The target was the YcgL domain-containing protein Ssed_2518, from Gammaproteobacteria: MICAVYKSRRKVDSYLFVEKRNVFERVPDALMKMFGEPDLVMMLPLMKRDHLGFADINKVKSELAEKGYYLQLPPPKVNLLEQHKLEIGYSRD

The starting design was a minibinder of 64 residues: NELSDEVFERILEEAERYADENGLDLIRIEYRNEDGYQVFYFYYSEPGDEDRPVRIIEVRVRLN

Computed backbone of the complex, before any changes:
């Protein structure tokens, strides 16, 4: 399973995971209205993974199976700007 | 204006094949829509090291 991750334009640092790209039918309408227009930003092959650095993979897998979506909101009281500086370690081939 | 689902799935299949052919794990795919392009970044790690990519491949697809 390759889940799709969307970023909210309206809610800062908020992400919506769904089972597959463009599959929102199991997401409550009220949630979609609060979340706004979703922007696809990432896809994650979850079947081969045992953890995610930014989320609890077991919770993500279980919520996707049970509800068809997982909503990740930023934790309160966290300074996300300093954490962004520490998360990036890319090299381009 | 978006890639068709069939093209999108074919791109994902090719990325997974690349991982298998090179003994790597595909750990995430970043996606951007940039002024008529769909841009993919495929992150690959050594098996068992899911948080440390060793190879990143950029694919740019023109939407027309």
């Amino acid at each position: 399973m390759i889940c799709a991750v969307y970023k909210s334009r309206r809610k800062v640092d908020s992400y919506l995971f769904v089972e597959k790209r463009n599959v929102f039918e199991r997401v409550p309408d009220a949630l979609m209205k609060m979340f706004g227009e979703p922007d696809l930003v990432m896809m994650l092959p979850l079947m081969k993974r045992d953890h995610l650095g930014f989320a609890d993979i077991n919770k993500v897998k279980s919520e996707l199976a049970e509800k068809g979506y997982y909503l990740q909101l930023p934790p309160p009281k966290v300074n996300l700007l300093e954490q962004h500086k520490l998360e990036i370690g890319y090299s381009r081939d | 204006n978006e890639l068709s689902d069939e093209v999108f799935e074919r791109i994902l299949e090719e990325a997974e094949r690349y991982a298998d052919e090179n003994g790597l794990d595909l750990i995430r795919i970043e996606y951007r829509n940039e002024d008529g392009y769909q841009v993919f970044y495929f992150y690959y790690s050594e098996p068992g090291d899911e948080d440390r990519p060793v190879r990143i491949i950029e694919v740019r697809v023109r939407l027309n």

The site centred on a target strand running from Leu40 to Pro45. The binder's first strand paired with it through backbone hydrogen bonds, while its first helix covered the target's Ile2, Leu40 and Met43. Around this nonpolar patch lay polar target residues, including Lys20, Arg21 and the stretch from Lys48 to His51. All the structures were models, and every effect on binding was predicted by scoring them, not measured.

We begin in the binder's first helix with E9Y, which ranked better than the start. Glu9 had formed a salt bridge with the target's Lys20. Tyr9 instead lay against the target's Arg21 and Met43 and hydrogen-bonded to the Arg21 backbone, so a ring with a polar tip seemed to suit this border. The binder's Glu2 and Leu3 also gained contacts with that target loop, and Tyr9 was carried forward.

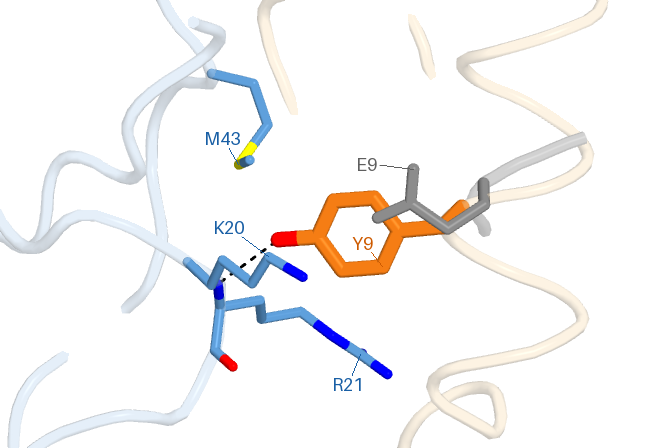
E9Y is shown with the old side chain gray, the new one orange, and the target's Lys20, Arg21 and Met43 blue. In every panel, a dashed line is a polar contact in that particular model; the text follows the consensus of the predictions, so the two can differ.

L26W, in the first strand, ranked far worse than the best design so far. Leu26 had rested on the target's Pro45, but with tryptophan the binder could not be placed reliably. The large indole may have been too bulky there.

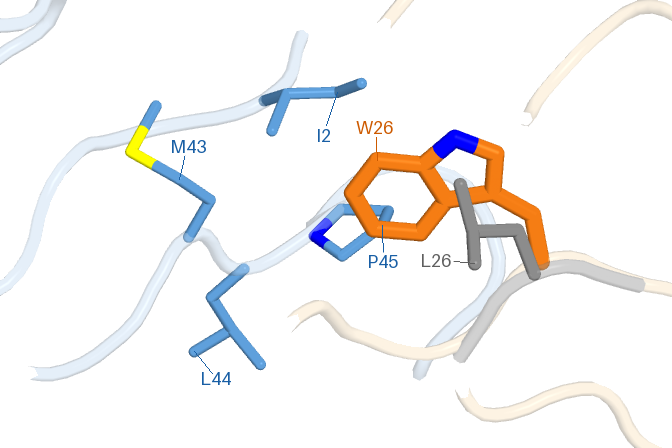
L26W is laid onto the earlier pose, beside the target's Ile2, Met43, Leu44 and Pro45.

L3V, in the binder's opening loop, was also far inferior by the score. Leu3 had hydrogen-bonded through its backbone to the target's Arg21, and the variant had no dependable bound arrangement. Valine has the same backbone, so that contact did not explain the loss.

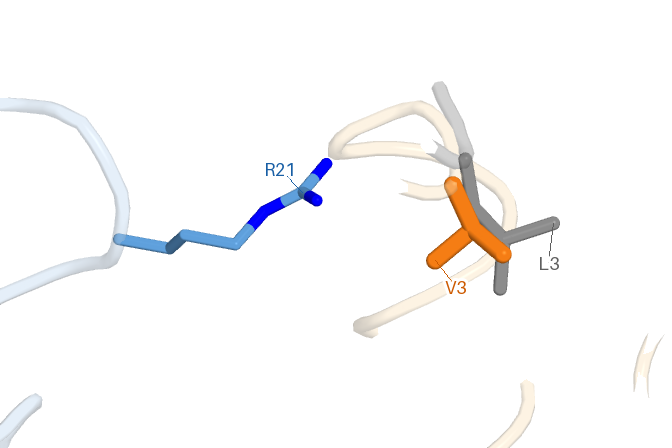
L3V is overlaid on the earlier pose, near the target's Arg21.

The combination E2F+L26Y+Y31F ranked far worse, and its position on the target was uncertain. It removed the carboxylate that had engaged the target's Arg21 and Asn22, enlarged the side chain at the target's Pro45, and took the hydroxyl from the ring on the target's Leu40. No single replacement could be blamed.

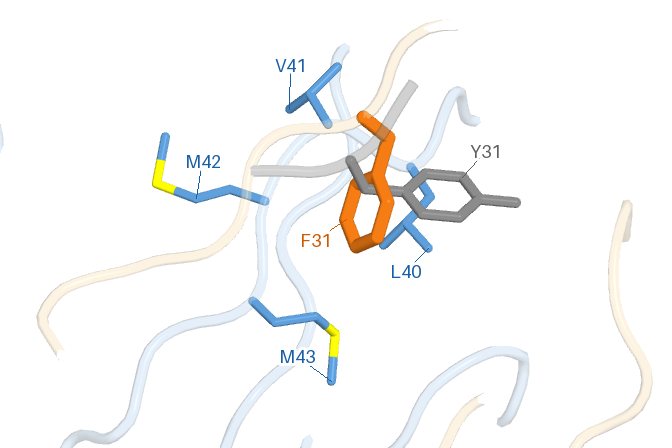
Y31F appears with the target's Leu40, Val41, Met42 and Met43.

With L3K+F8L+E50N, the design again ranked far worse and gave no trustworthy complex. Besides changing Leu3, it gave up the ring that had touched the target's Arg21, Leu40 and Met43, and the glutamate bonded to the target backbone at Asp50 and His51. Any of these could have mattered.

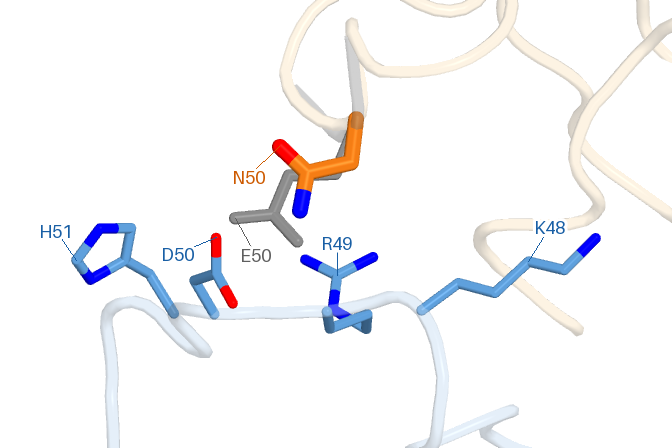
E50N is laid onto the earlier pose, with the target's Lys48, Arg49, Asp50 and His51.

Y31V, in the first strand, was far superior by the score. Like tyrosine, valine touched the target's Leu40 and paired with the backbone of its Val41, while the binder's Leu12 regained a contact with the target's Ile2. A compact, beta-branched residue favors strand geometry and perhaps let the surfaces fit more easily. Val31 joined Tyr9 in the best design so far.

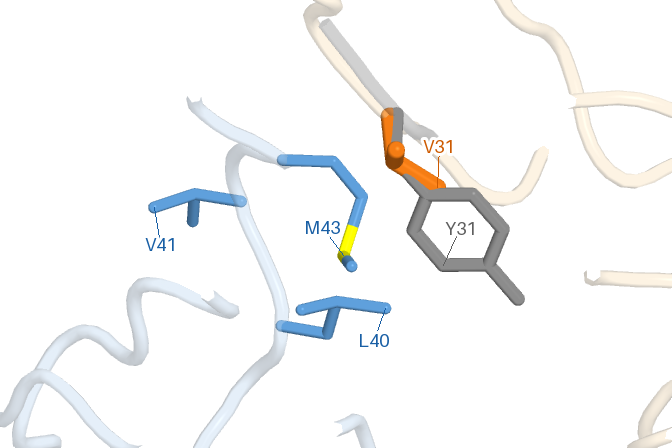
Y31V is shown against the target's Leu40, Val41 and Met43.

D5Y+E50K+D51S ranked far worse, leaving the binder's placement unresolved. Asp5 had formed a salt bridge with the target's Arg21, and Glu50 and Asp51 had hydrogen-bonded to the target's His51. Removing three acids and adding a lysine probably suited these arginine-bearing loops poorly, though the effects could not be separated.

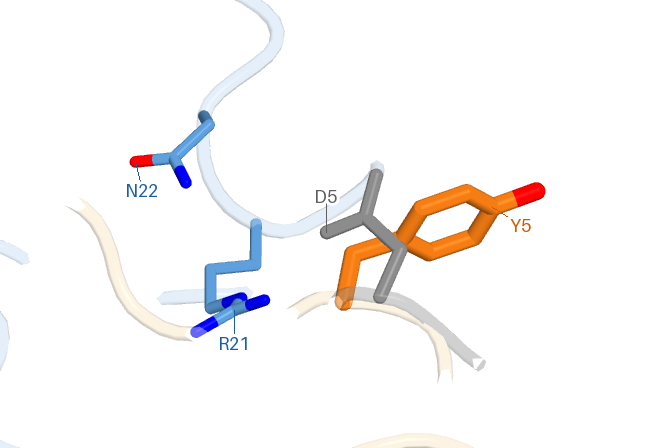
D5Y is overlaid on the earlier pose, beside the target's Arg21 and Asn22.

R28M+E30L+Y41T ranked better. In the first strand, Met28 kept arginine's contact with the target's Met42 and also reached its Tyr90, while Leu30 settled against Met42, which glutamate had only grazed. Binder position 41, in the second strand, made no lasting target contact before or after. Nonpolar cover for Met42 was a plausible reason, but no replacement was isolated, and all three were kept.

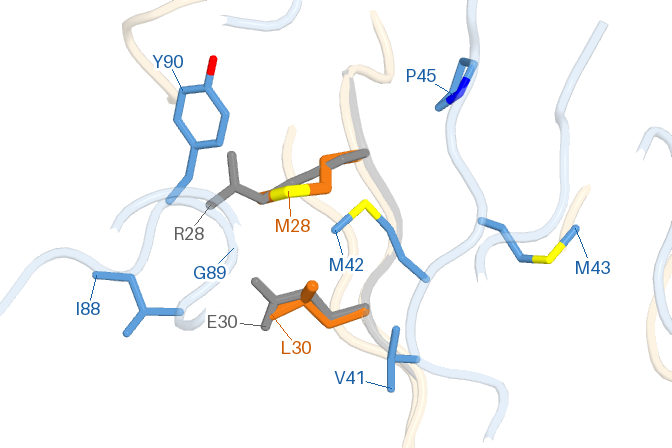
R28M+E30L is shown with the old binder laid onto the new pose, near target residues including Met42 and Tyr90.

Back in the helix, F8E was far inferior by the score. Glu8 formed a salt bridge with the target's Arg21 but lost phenylalanine's contacts with the target's Leu40 and Met43. The binder's Glu2, Leu3 and Asp5 also lost bonds to Arg21. One new charge pair apparently could not make up for the ring.

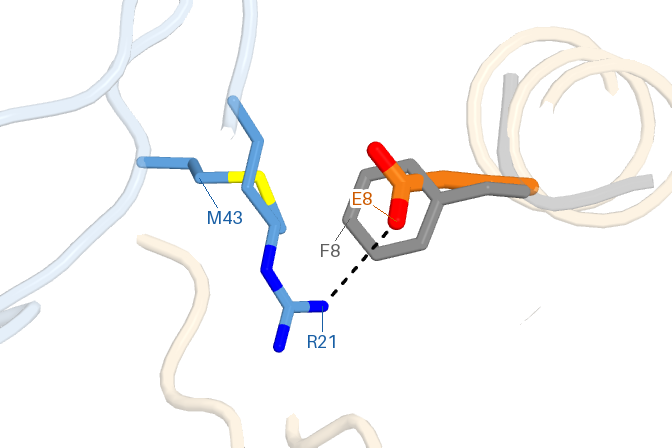
F8E appears with the target's Arg21 and Met43, the old binder laid onto the new pose.

E2W+L26F+V31L ranked far worse. Trp2 only brushed the target's Arg21, losing glutamate's salt bridge there and its hydrogen bond to Asn22. Phe26 stayed on the target's Pro45 and Leu31 touched more of the target strand, but the salt bridge from the binder's Asp25 to the target's Lys48 disappeared. The polar losses may have outweighed the added packing.

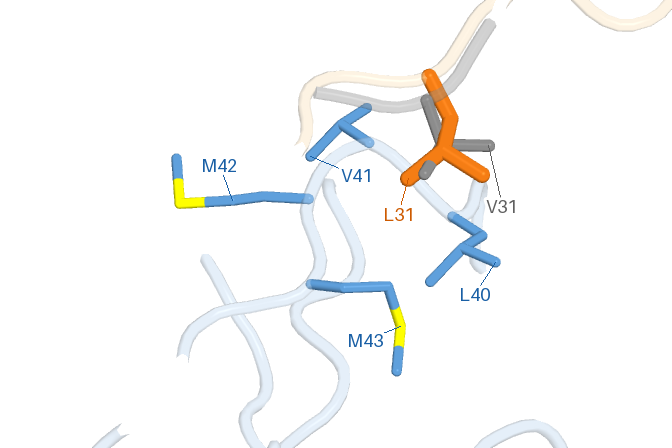
V31L is drawn beside the target's Leu40, Val41, Met42 and Met43.

By the score, L3Y was far inferior. Tyr3 made no sustained target contact, so the backbone bond to the target's Arg21 was gone, along with the bonds from the binder's Glu2 to Arg21 and Asn22. Leucine may have helped hold the opening loop in position.

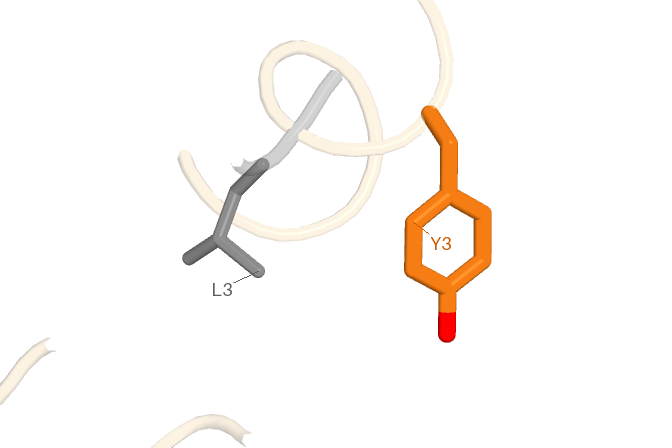
L3Y is shown with the old binder laid onto the new pose and no target residue close enough to draw.

L12T, in the first helix, ranked far worse too. Leu12 had leaned on the target's Met43, whereas threonine made no consistent contact. The shorter, more polar side chain probably left that methionine less well covered.

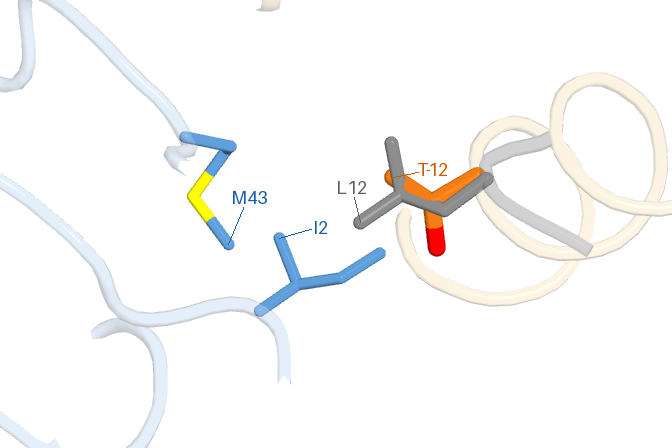
L12T is shown with the target's Ile2 and Met43.

L30P+V31I+D51E ranked about the same and was not kept. Pro30 retained little of leucine's contact with the target's Met42, and Glu51 lost the hydrogen bond to the target's His51. Ile31 preserved the strand pairing and added a contact with the target's Met43, so gains and losses may have cancelled.

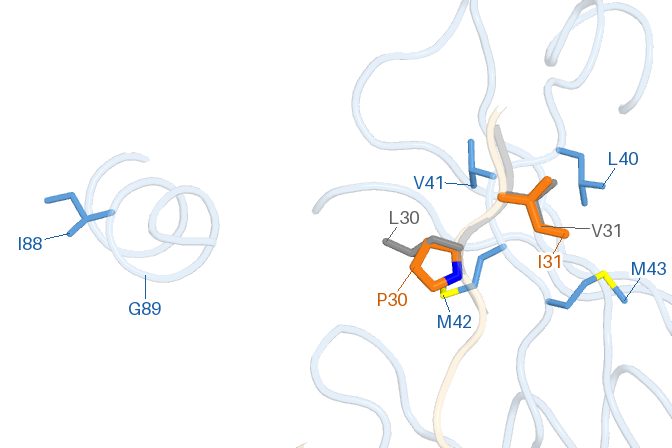
L30P+V31I appears with the target's Leu40 through Met43, Ile88 and Gly89.

D20E left the ranking essentially unchanged and was not adopted either. Neither acid at this helix position held a steady contact with the target, consistent with the extra methylene mattering little.

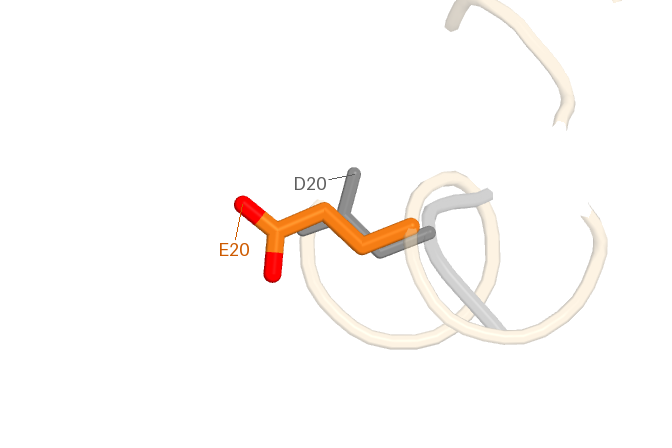
D20E is shown with no target residue near enough to draw.

F8N ranked worse. Asn8 touched and hydrogen-bonded to the target's Arg21 but no longer reached its Leu40 or Met43, and the binder's Glu2, Leu3 and Asp5 again lost bonds to Arg21. As with glutamate, a polar contact seemed a poor exchange for broad aromatic packing.

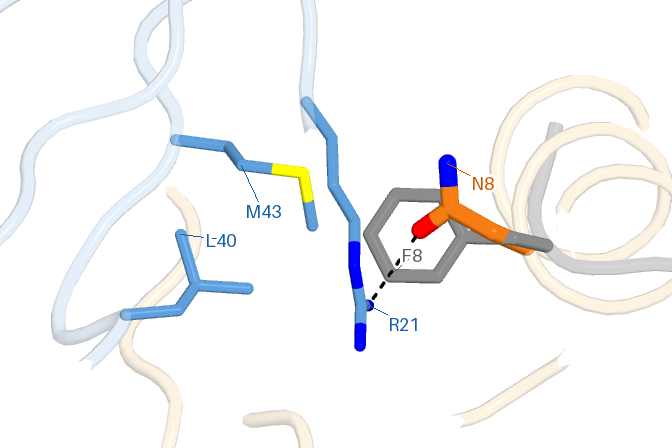
F8N is drawn with the target's Arg21, Leu40 and Met43.

The variant L3R was far inferior by the score. As with tyrosine, the backbone bond to the target's Arg21 vanished, and the binder's Glu2 lost its partners. Charge repulsion might have contributed, but neutral replacements had also fared badly, which pointed more toward a need for leucine's shape.

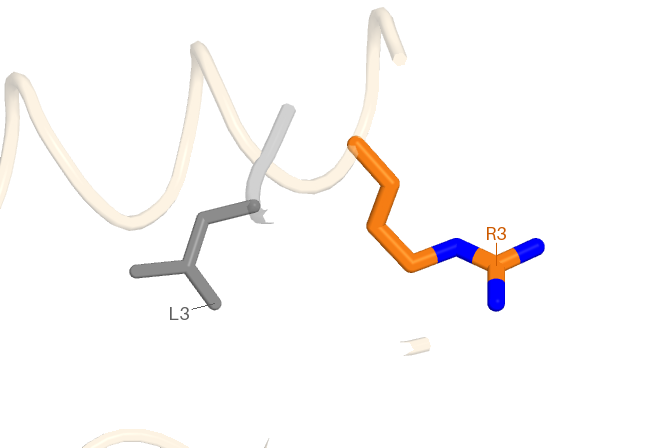
L3R is shown with the old binder laid onto the new pose and no target residue within drawing range.

L26V ranked about level with the best design so far, which kept its leucine. Valine still sat on the target's Pro45, suggesting that this position accepted a smaller aliphatic group more readily than a large ring.

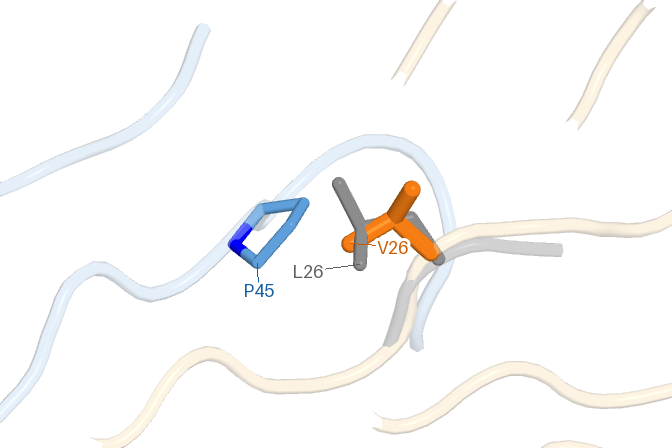
L26V is shown next to the target's Pro45.

L12Y ranked far worse. Tyr12 contacted the target's Ile2 instead of Met43. The binder's Phe8 came off the target's Leu40, and the binder's Tyr9 stopped resting against Arg21 and Met43. The larger ring likely disturbed the seating of the helix.

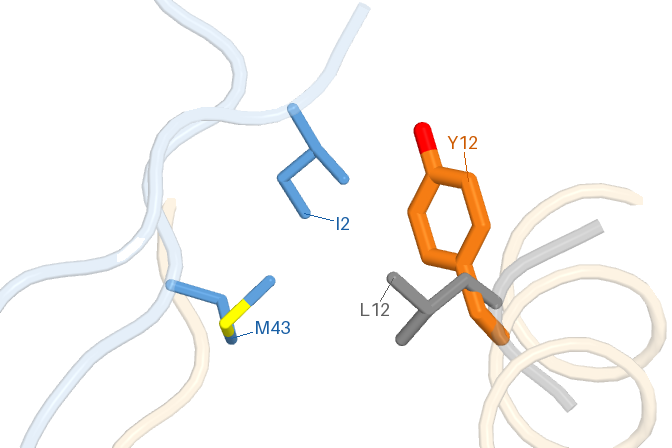
L12Y appears beside the target's Ile2 and Met43.

The best design overall carried E9Y+R28M+E30L+Y31V+Y41T, ranked far better than the start, and had a confidently predicted interface. Its sequence was: NELSDEVFYRILEEAERYADENGLDLIMILVRNEDGYQVFTFYYSEPGDEDRPVRIIEVRVRLN

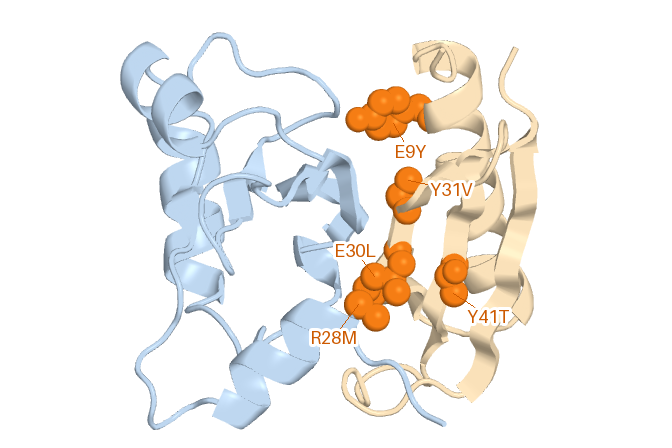
The whole final complex shows the target in pale blue and the binder in pale orange, with side chains that differ from the start as orange spheres.

So what did this target want from a binder? The predictions favored a strand whose residues 29 and 31 paired with the target backbone at Met43 and Val41, with a compact, beta-branched side chain at 31 and a modest aliphatic one at 26. Nonpolar residues at 28 and 30, against the target's Met42, were favored as part of a joint change. On the binder's helix, Phe8, Tyr9 and Leu12 were the preferred cover for the target's Met43.

At the edges, the predictions favored keeping the binder's Leu3, its acids at 2 and 5 facing the target's Arg21, and its Glu50 by the target's His51, although those acids were replaced only in combinations. They argued against a small polar or acidic residue at 8, threonine or tyrosine at 12, and a bulky ring at 26.